# Side-chain replacements in a minibinder for a Nitratiruptor GGDEF domain-containing protein

The starting design is an 80-residue minibinder that rests its third and fourth helices against a GGDEF domain-containing protein from an unclassified Nitratiruptor.

Target sequence, possibly one domain of the protein: MNSENFFQHVKASLEKEVKRFECIGSRYNMSYCILLIYHESQDDVSHLVLSNIRCADSFMKIDEHHYAVVFFSNREDSYSILSNKLMYSIESESKGKTSIGAACSNFEDNVVLAAVQNLLEAKSLDYNIIID

Starting binder: MSEIEKVVDRLEAILNSENIDDPAGQAELKRLSERLMELVEEDLPEYAERLKELGGLNDDPKAYAKFAMRFMKRVLDQEQ

Backbone model:
Amino acid sequence: MNSENFFQHVKASLEKEVKRFECIGSRYNMSYCILLIYHESQDDVSHLVLSNIRCADSFMKIDEHHYAVVFFSNREDSYSILSNKLMYSIESESKGKTSIGAACSNFEDNVVLAAVQNLLEAKSLDYNIIID
Amino acid sequence: MSEIEKVVDRLEAILNSENIDDPAGQAELKRLSERLMELVEEDLPEYAERLKELGGLNDDPKAYAKFAMRFMKRVLDQEQ
């Protein structure tokens, strides 16, 4: 799947949740973040993602190798902390490369696009996690 | 130091300037973005293809330049 088709796939998958987080965030002056997770193996690691997030956080399995978490940021470093927890949890239980791309609404106008770009860059460069 | 590093630094400067929305600022942004691609195509062709693909997702010149500057900073960090 090329990068444009992948972006549209992710955008469509997250559309409802992103609109909800934008609405709530605008109303209460809160930033939200998107973490996009790639895991190379055929293992479904949804349970590992779910065990590391809170009930208010939104989770979605996008396809066989991709997962998303949408959450309100309560600290500047909260997305970095969560990304590292997820990386460790997944790679402790399942063999294969894991890559994470993240973006937050306080730094980016198009959060989904930025998260996709960061994930695809992490996959192509010698980085496991990219957050802008 | 390198020509790519110089262009990246200048892109960062214009992206943070008060002049960015002026016609002259927009022209300089486009000139620097095009120059960066030329240099990357010549010196780092494997990264030029990624820059075109991922940068091309942005249809706004300012958004493209911001992505390209950040991407190349990370590439240059890996080069040592």
């Amino acid at each position: 799947m090329n990068s444009e088709n992948f972006f549209q796939h992710v955008k469509a998958s997250l559309e409802k949740e992103v609109k909800r987080f934008e609405c709530i965030g605008s109303r209460y002056n809160m930033s939200y973040c998107i973490l996009l997770i790639y895991h190379e193996s055929q293992d479904d690691v949804s349970h590992l993602v779910l065990s590391n997030i809170r009930c208010a956080d939104s989770f979605m399995k996008i396809d066989e190798h991709h997962y998303a978490v949408v959450f309100f940021s309560n600290r500047e470093d909260s997305y970095s902390i969560l990304s590292n927890k997820l990386m460790y949890s997944i790679e402790s239980e399942s063999k294969g490369k894991t890559s994470i791309g993240a973006a937050c609404s306080n730094f980016e106008d198009n959060v989904v696009l930025a998260a996709v770009q960061n994930l695809l860059e992490a996959k192509s460069l010698d980085y496991n996690i990219i957050i802008d | 130091m390198s020509e790519i590093e110089k262009v990246v630094d200048r892109l960062e400067a214009i992206l943070n300037s008060e002049n960015i929305d002026d016609p002259a600022g927009q022209a300089e942004l486009k000139r620097l973005s095009e120059r960066l691609m030329e240099l990357v195509e010549e010196d780092l062709p494997e990264y030029a293809e990624r820059l075109k693909e991922l940068g091309g997702l942005n249809d706004d010149p300012k958004a493209y330049a911001k992505f390209a500057m950040r991407f190349m900073k990370r590439v240059l960090d890996q080069e040592q």

Helix 3 of the binder lies across the target's N-terminal helix, at Ser3 and Glu4, and a second target helix that includes Leu113, Gln117, Leu120 and Glu121. Helix 4 also meets that second helix and extends arginines toward the target's acidic Glu108, Glu121 and Asp132.

All structures and effects described here are computed from models of the interface, and none is measured. Each step makes replacements in the binder and is compared with the reference, the best design up to that point.

Step 1. In Leu54Arg/Asn58Leu/Phe67Met/Gln78Arg, the outgoing Leu54 packs against target Leu120 and Glu121, and its backbone hydrogen-bonds to Gln117. Phe67 also meets target Gln117, while Asn58 and Gln78 only graze the surface. The set is predicted to impair binding severely, and no reliable complex emerges. Placing a charge at the closely packed position 54 may be costly, but the four effects cannot be separated.

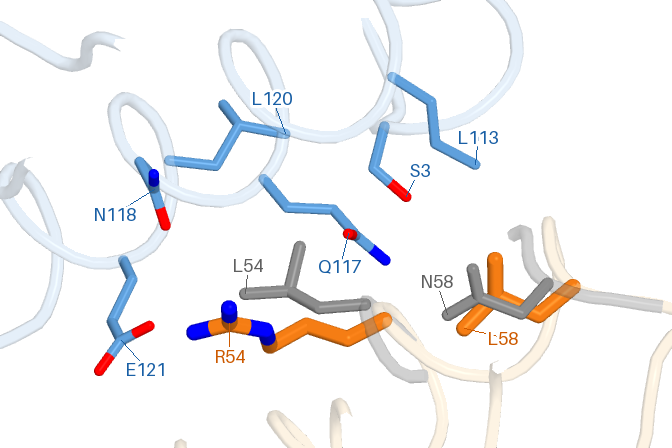
Leu54Arg and Asn58Leu overlaid on the reference pose near target Leu113, Gln117, Leu120 and Glu121, with old side chains gray, new ones orange and target residues blue. Throughout, dashed lines are the polar contacts of just the one model drawn; the text goes by what most predictions agree on, which may be fewer bonds.

Step 2. Arg50Gly/Phe67Tyr/Arg70Met/Phe71Ser alters four contacting residues. Arg50 lies against target Ser124, Phe67 against Gln117, and Phe71 against Glu121 and Leu125, while Arg70 forms salt bridges with target Glu108 and Asp132. Binding is predicted to diminish greatly, and the binder's placement becomes uncertain. Losing both packing surface and a positive charge could account for this.

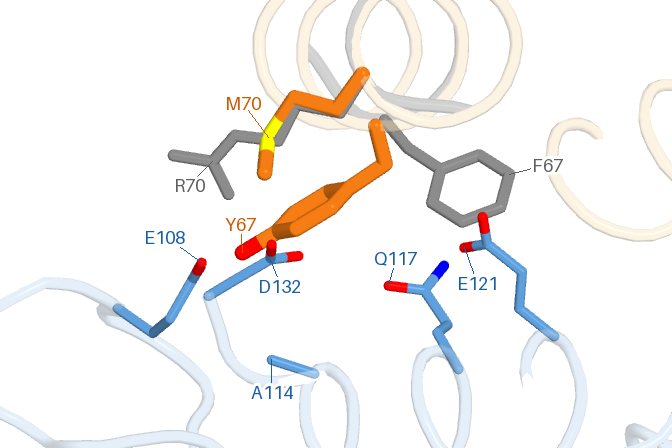
Phe67Tyr and Arg70Met overlaid on the reference pose near target Glu108, Gln117, Glu121 and Asp132.

Step 3. Arg70Met now appears alone, replacing the partner of target Glu108 and Asp132. It too is predicted to impair binding severely, with no dependable pose. Methionine is long and flexible like arginine but neutral, which suggests that these carboxylates need a charged partner. This replacement would suffice to explain step 2.

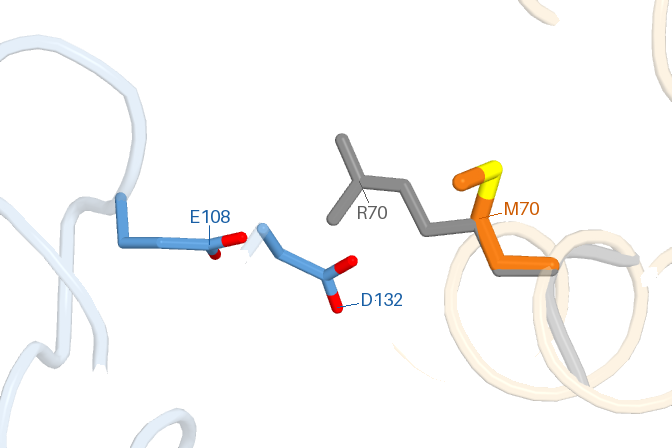
Arg70Met overlaid on the reference pose beside target Glu108 and Asp132.

Step 4. Val75Ile adds a carbon to a side chain touching target Leu125. Predicted binding is essentially unchanged, so the reference stays. Ile75 makes no lasting contact, and binder Tyr47 leaves target Leu125. Binder Arg74 trades target Tyr127 for Ile131, and Arg70 loses its bridge to Asp132, hinting that Glu108 is its more important partner.

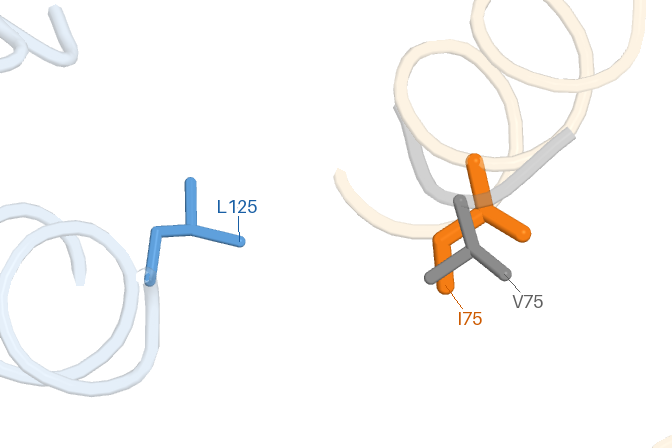
Val75Ile beside target Leu125.

Step 5. Phe67Thr exchanges the ring resting on target Gln117 for a small polar group. This is predicted to diminish binding sharply, and the model finds no convincing arrangement. Threonine probably cannot cover the surface that the broad phenyl ring does.

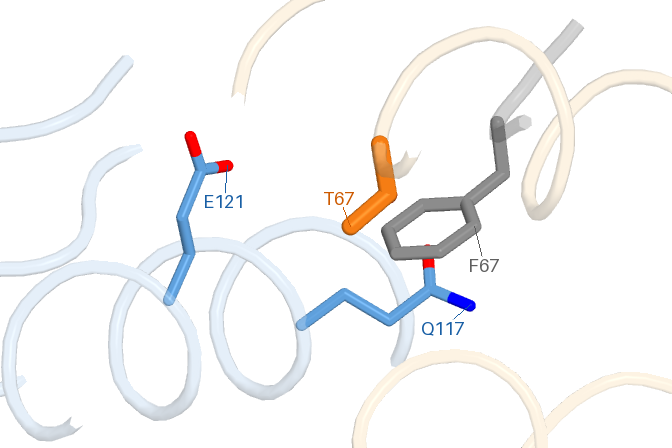
Phe67Thr near target Gln117 and Glu121.

Step 6. Asn58Ile/Arg70Glu/Phe71Trp/Asp77Asn changes two marginal residues, 58 and 77, along with the salt-bridging Arg70 and the Phe71 that covers target Glu121 and Leu125. Together they are predicted to impair binding greatly, leaving the pose unresolved. Glu70 would face two like charges, a plausible cause given step 3, though the other replacements may contribute.

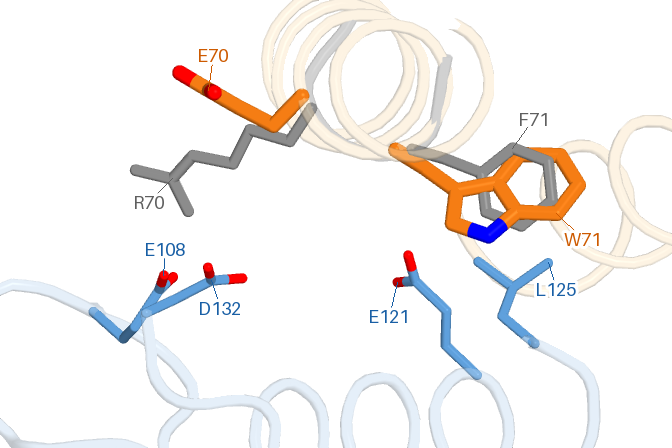
Arg70Glu and Phe71Trp overlaid on the reference pose near target Glu108, Glu121, Leu125 and Asp132.

Step 7. Asp22Glu/Arg50Leu pairs a loop residue that has no stable target contact with the arginine lying on target Ser124. The pair is predicted to boost binding greatly and becomes the reference. Leu50 keeps that contact and adds target Leu125, which binder Val75 relinquishes. Glu22 remains out of contact, so nonpolar packing at position 50 is the likelier explanation, although neither replacement is tested alone.

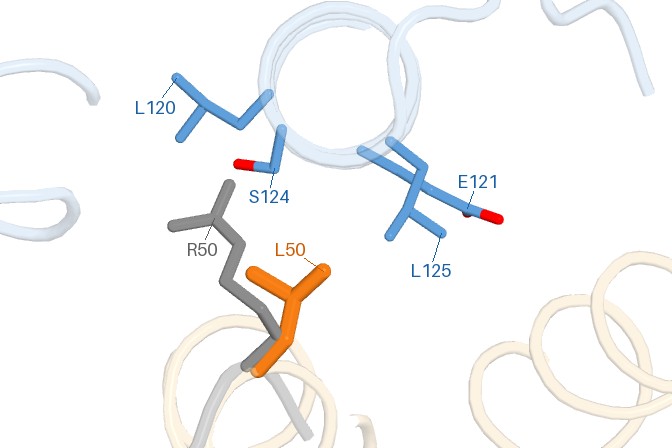
Arg50Leu near target Leu120, Glu121, Ser124 and Leu125.

Step 8. Arg70Tyr puts an aromatic side chain where arginine bridges target Glu108 and Asp132. The replacement is predicted to diminish binding substantially. Tyr70 holds no persistent contact, and binder Tyr47, Leu50 and Phe71 all lose target Leu125, although Arg74 gains Ile131. A hydroxyl group appears to be no substitute for the positive charge.

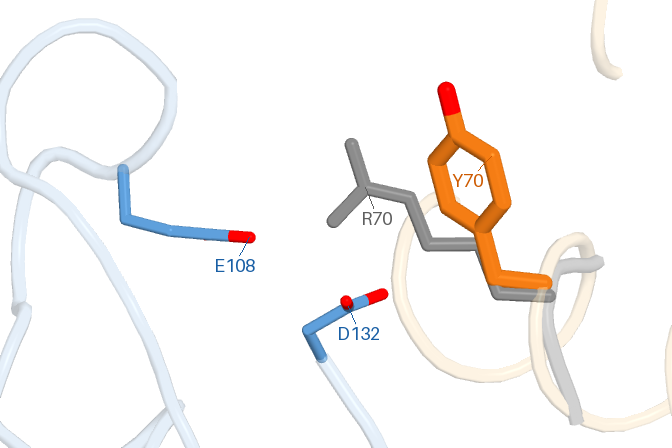
Arg70Tyr beside target Glu108 and Asp132.

Step 9. Leu57Ile moves the branch point of a side chain packed against target Ser3, Glu4 and Leu113. It is predicted to improve binding and is carried forward. Ile57 exchanges target Glu4 for Phe7, while neighboring Asn58 gains a backbone hydrogen bond to Glu4 and packs against Phe7 and Leu113. Binder Tyr47 and Phe71 release target Leu125. A closer fit around the hydrophobic Phe7 and Leu113 seems to outweigh that loss.

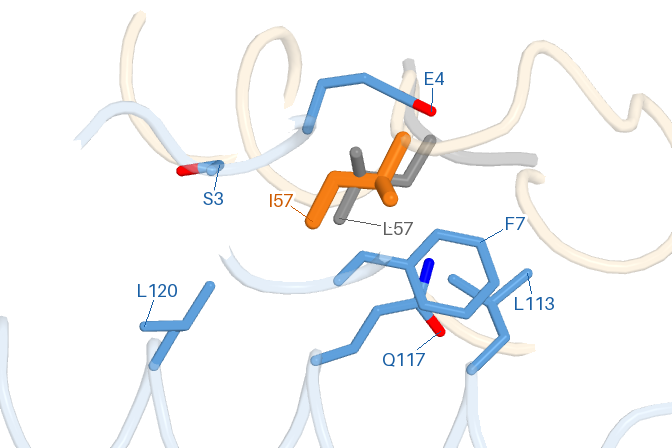
Leu57Ile among target Ser3, Glu4, Phe7 and Leu113.

Step 10. Ile14Val/Ile57Leu shortens a helix 1 residue outside the interface and reverts the isoleucine touching target Ser3, Phe7 and Leu113. The combination is predicted to impair binding. Contacts with target Leu125 return, but Leu57 loses Phe7 and binder Asn58 gives up its recent gains. This mirror image of step 9 points to position 57, without excluding an effect of Val14.

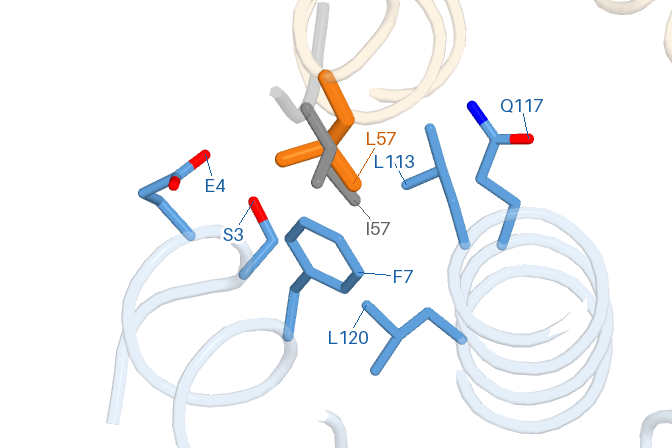
Ile57Leu among target Ser3, Glu4, Phe7 and Leu113.

Step 11. In Tyr47Phe/Leu54Ile, the tyrosine only brushes target Leu125, whereas the leucine contacts Gln117, Leu120 and Glu121. These conservative changes are predicted to diminish binding markedly. Phe47 has no stable contact, and Ile54 packs on target Gln117 and Leu120 but loses Glu121 and the backbone hydrogen bond. Binder Leu50 moves from target Ser124 and Leu125 to Glu121, and Asn58 loses its bond to Glu4. Helix 3 may be seated differently, but which replacement is responsible is unclear.

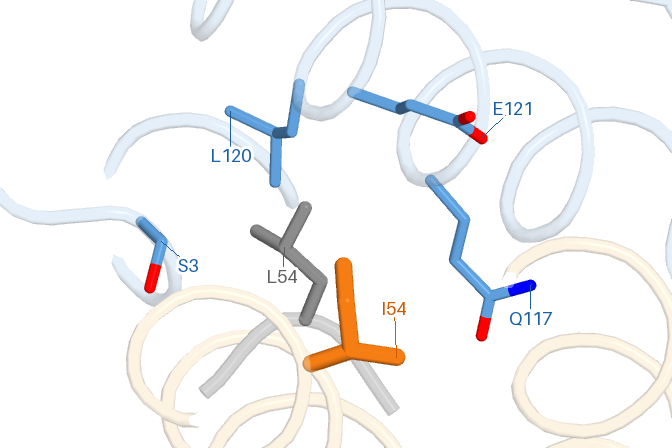
Leu54Ile near target Gln117, Leu120 and Glu121.

Step 12. Val8Ile/Asn58Arg/Arg74Lys/Gln78Ala changes the noncontacting Val8 and three interface residues. Asn58 meets target Glu4, Phe7 and Leu113, Arg74 bridges Glu121 and Asp132 and touches Ile130, and Gln78 rests on Tyr127. The set is predicted to impair binding severely, and no trustworthy pose results. Lysine may be unable to span two carboxylates as arginine does, or Arg58 may suit its hydrophobic neighbors poorly.

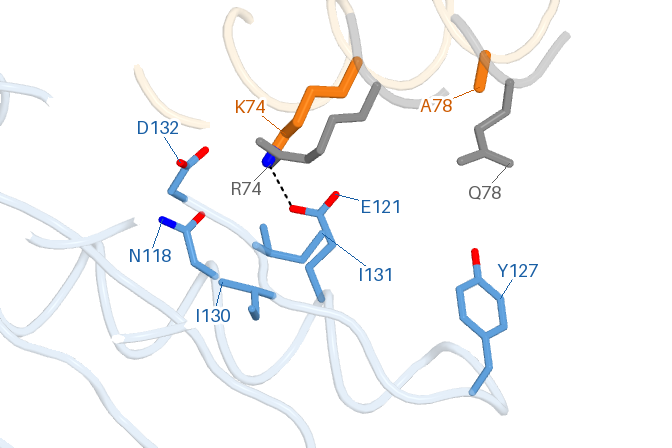
Arg74Lys and Gln78Ala near target Glu121, Tyr127, Ile130 and Asp132.

Step 13. Lys62His/Gln78Leu replaces a lysine paired with target Asp109 and the glutamine on target Tyr127. Binding is predicted to stay about the same, and the reference is retained. His62 loses the salt bridge, while Leu78 keeps the contact with Tyr127. Either both positions are tolerant or their effects cancel.

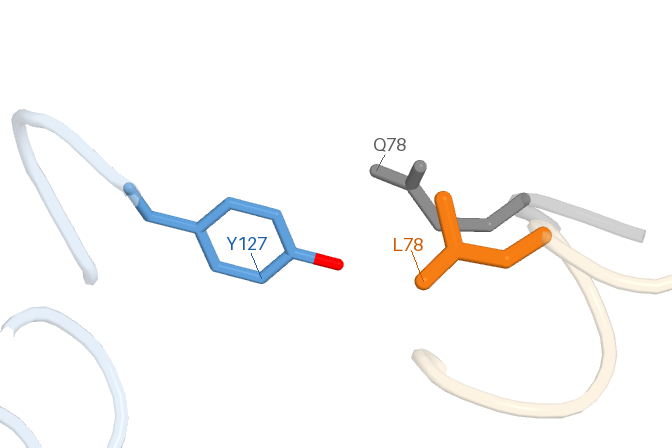
Gln78Leu beside target Tyr127.

Step 14. Ile57Gly removes the side chain packed against target Ser3, Phe7 and Leu113. This is predicted to diminish binding drastically, with no well-defined complex. Glycine would leave the hydrophobic patch unfilled and may also destabilize the end of helix 3.

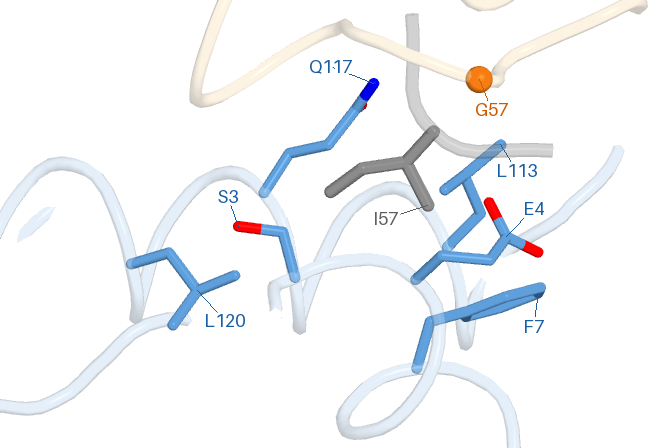
Ile57Gly overlaid on the reference pose near target Ser3, Phe7 and Leu113.

Step 15. Ile57Lys/Phe71Asn places polar residues where isoleucine meets target Phe7 and Leu113 and phenylalanine meets Glu121. The pair is predicted to impair binding greatly, and again the pose is uncertain. Burying a charge at position 57 is probably unfavorable, but losing the ring at 71 may matter too.

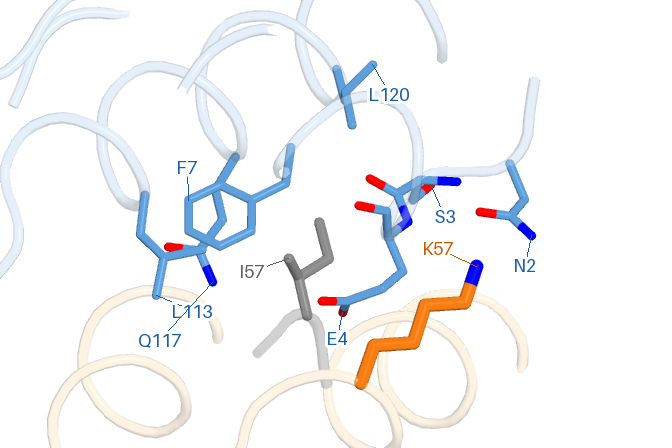
Ile57Lys overlaid on the reference pose near target Ser3, Phe7, Leu113 and Leu120.

Step 16. Leu54Val/Gly55Tyr/Ile57Leu/Asn58His remodels the end of helix 3. Beforehand, Leu54 contacts target Gln117, Leu120 and Glu121, Gly55 skims Gln117, Ile57 meets Ser3, Phe7 and Leu113, and Asn58 meets Glu4, Phe7 and Leu113. The set is predicted to improve binding and becomes the reference. Val54 touches only target Gln117, and Tyr55 makes no lasting contact. Leu57 now reaches target Ser3, Leu113, Val116, Gln117 and Leu120, while His58 covers Phe7 and Leu113 without the bond to Glu4. Binder Leu50 shifts from target Ser124 and Leu125 to Leu120 and Glu121, and Glu53 also gains Leu120. The smaller Val54 may let the helix settle so that leucine fits better than in step 10, though no single replacement can be credited.

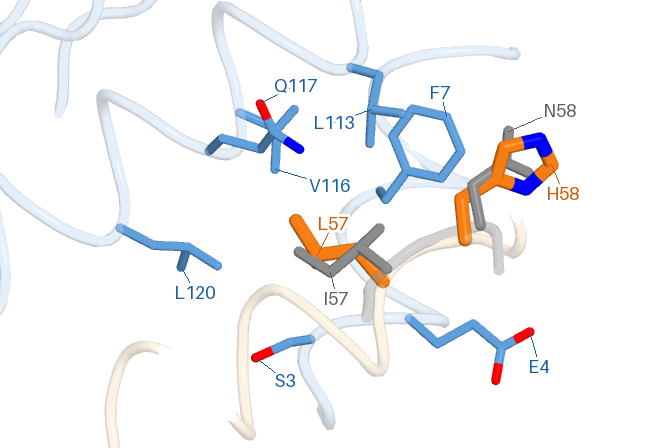
Ile57Leu and Asn58His among target Ser3, Phe7, Leu113, Val116, Gln117 and Leu120.

The best design overall is that of step 16. It carries Asp22Glu/Arg50Leu/Leu54Val/Gly55Tyr/Asn58His, with position 57 back at leucine. Its interface is modelled with confidence, and its predicted binding is far better than that of the starting design.

Final binder: MSEIEKVVDRLEAILNSENIDEPAGQAELKRLSERLMELVEEDLPEYAELLKEVYGLHDDPKAYAKFAMRFMKRVLDQEQ

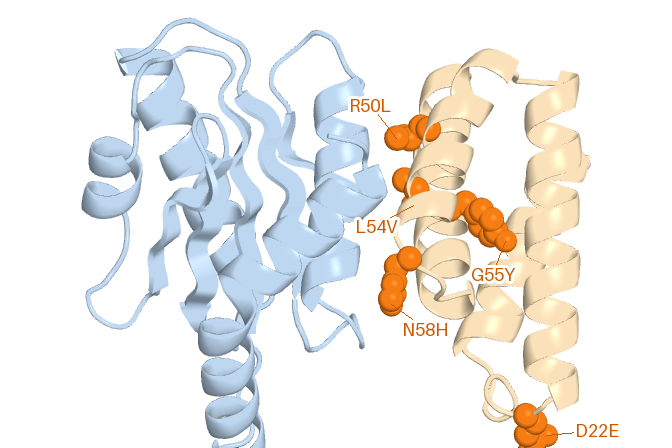
The final complex, with the target pale blue, the binder pale orange and side chains that differ from the start as orange spheres.

For this target, the predictions favor a hydrophobic face on binder helix 3, covering target Phe7, Leu113, Val116 and Leu120. Position 57 needs a branched aliphatic side chain, with the choice of isoleucine or leucine apparently depending on its neighbors. Leu50, Val54 and His58 complete this face in the best design, and Glu53 hydrogen-bonds to target Ser3. Contacts with target Leu125 appear dispensable.

On helix 4, the predictions favor a phenyl ring at 67 over target Gln117 and arginine at 70 beside target Glu108. Phe71 and Arg74, both against target Glu121, are worth retaining, though neither is tested alone. The clearest replacements to avoid are glycine at 57, threonine at 67 and any that remove the positive charge at 70. Charged residues at 54, 57 and 58 are also suspect, but that evidence comes only from combined replacements.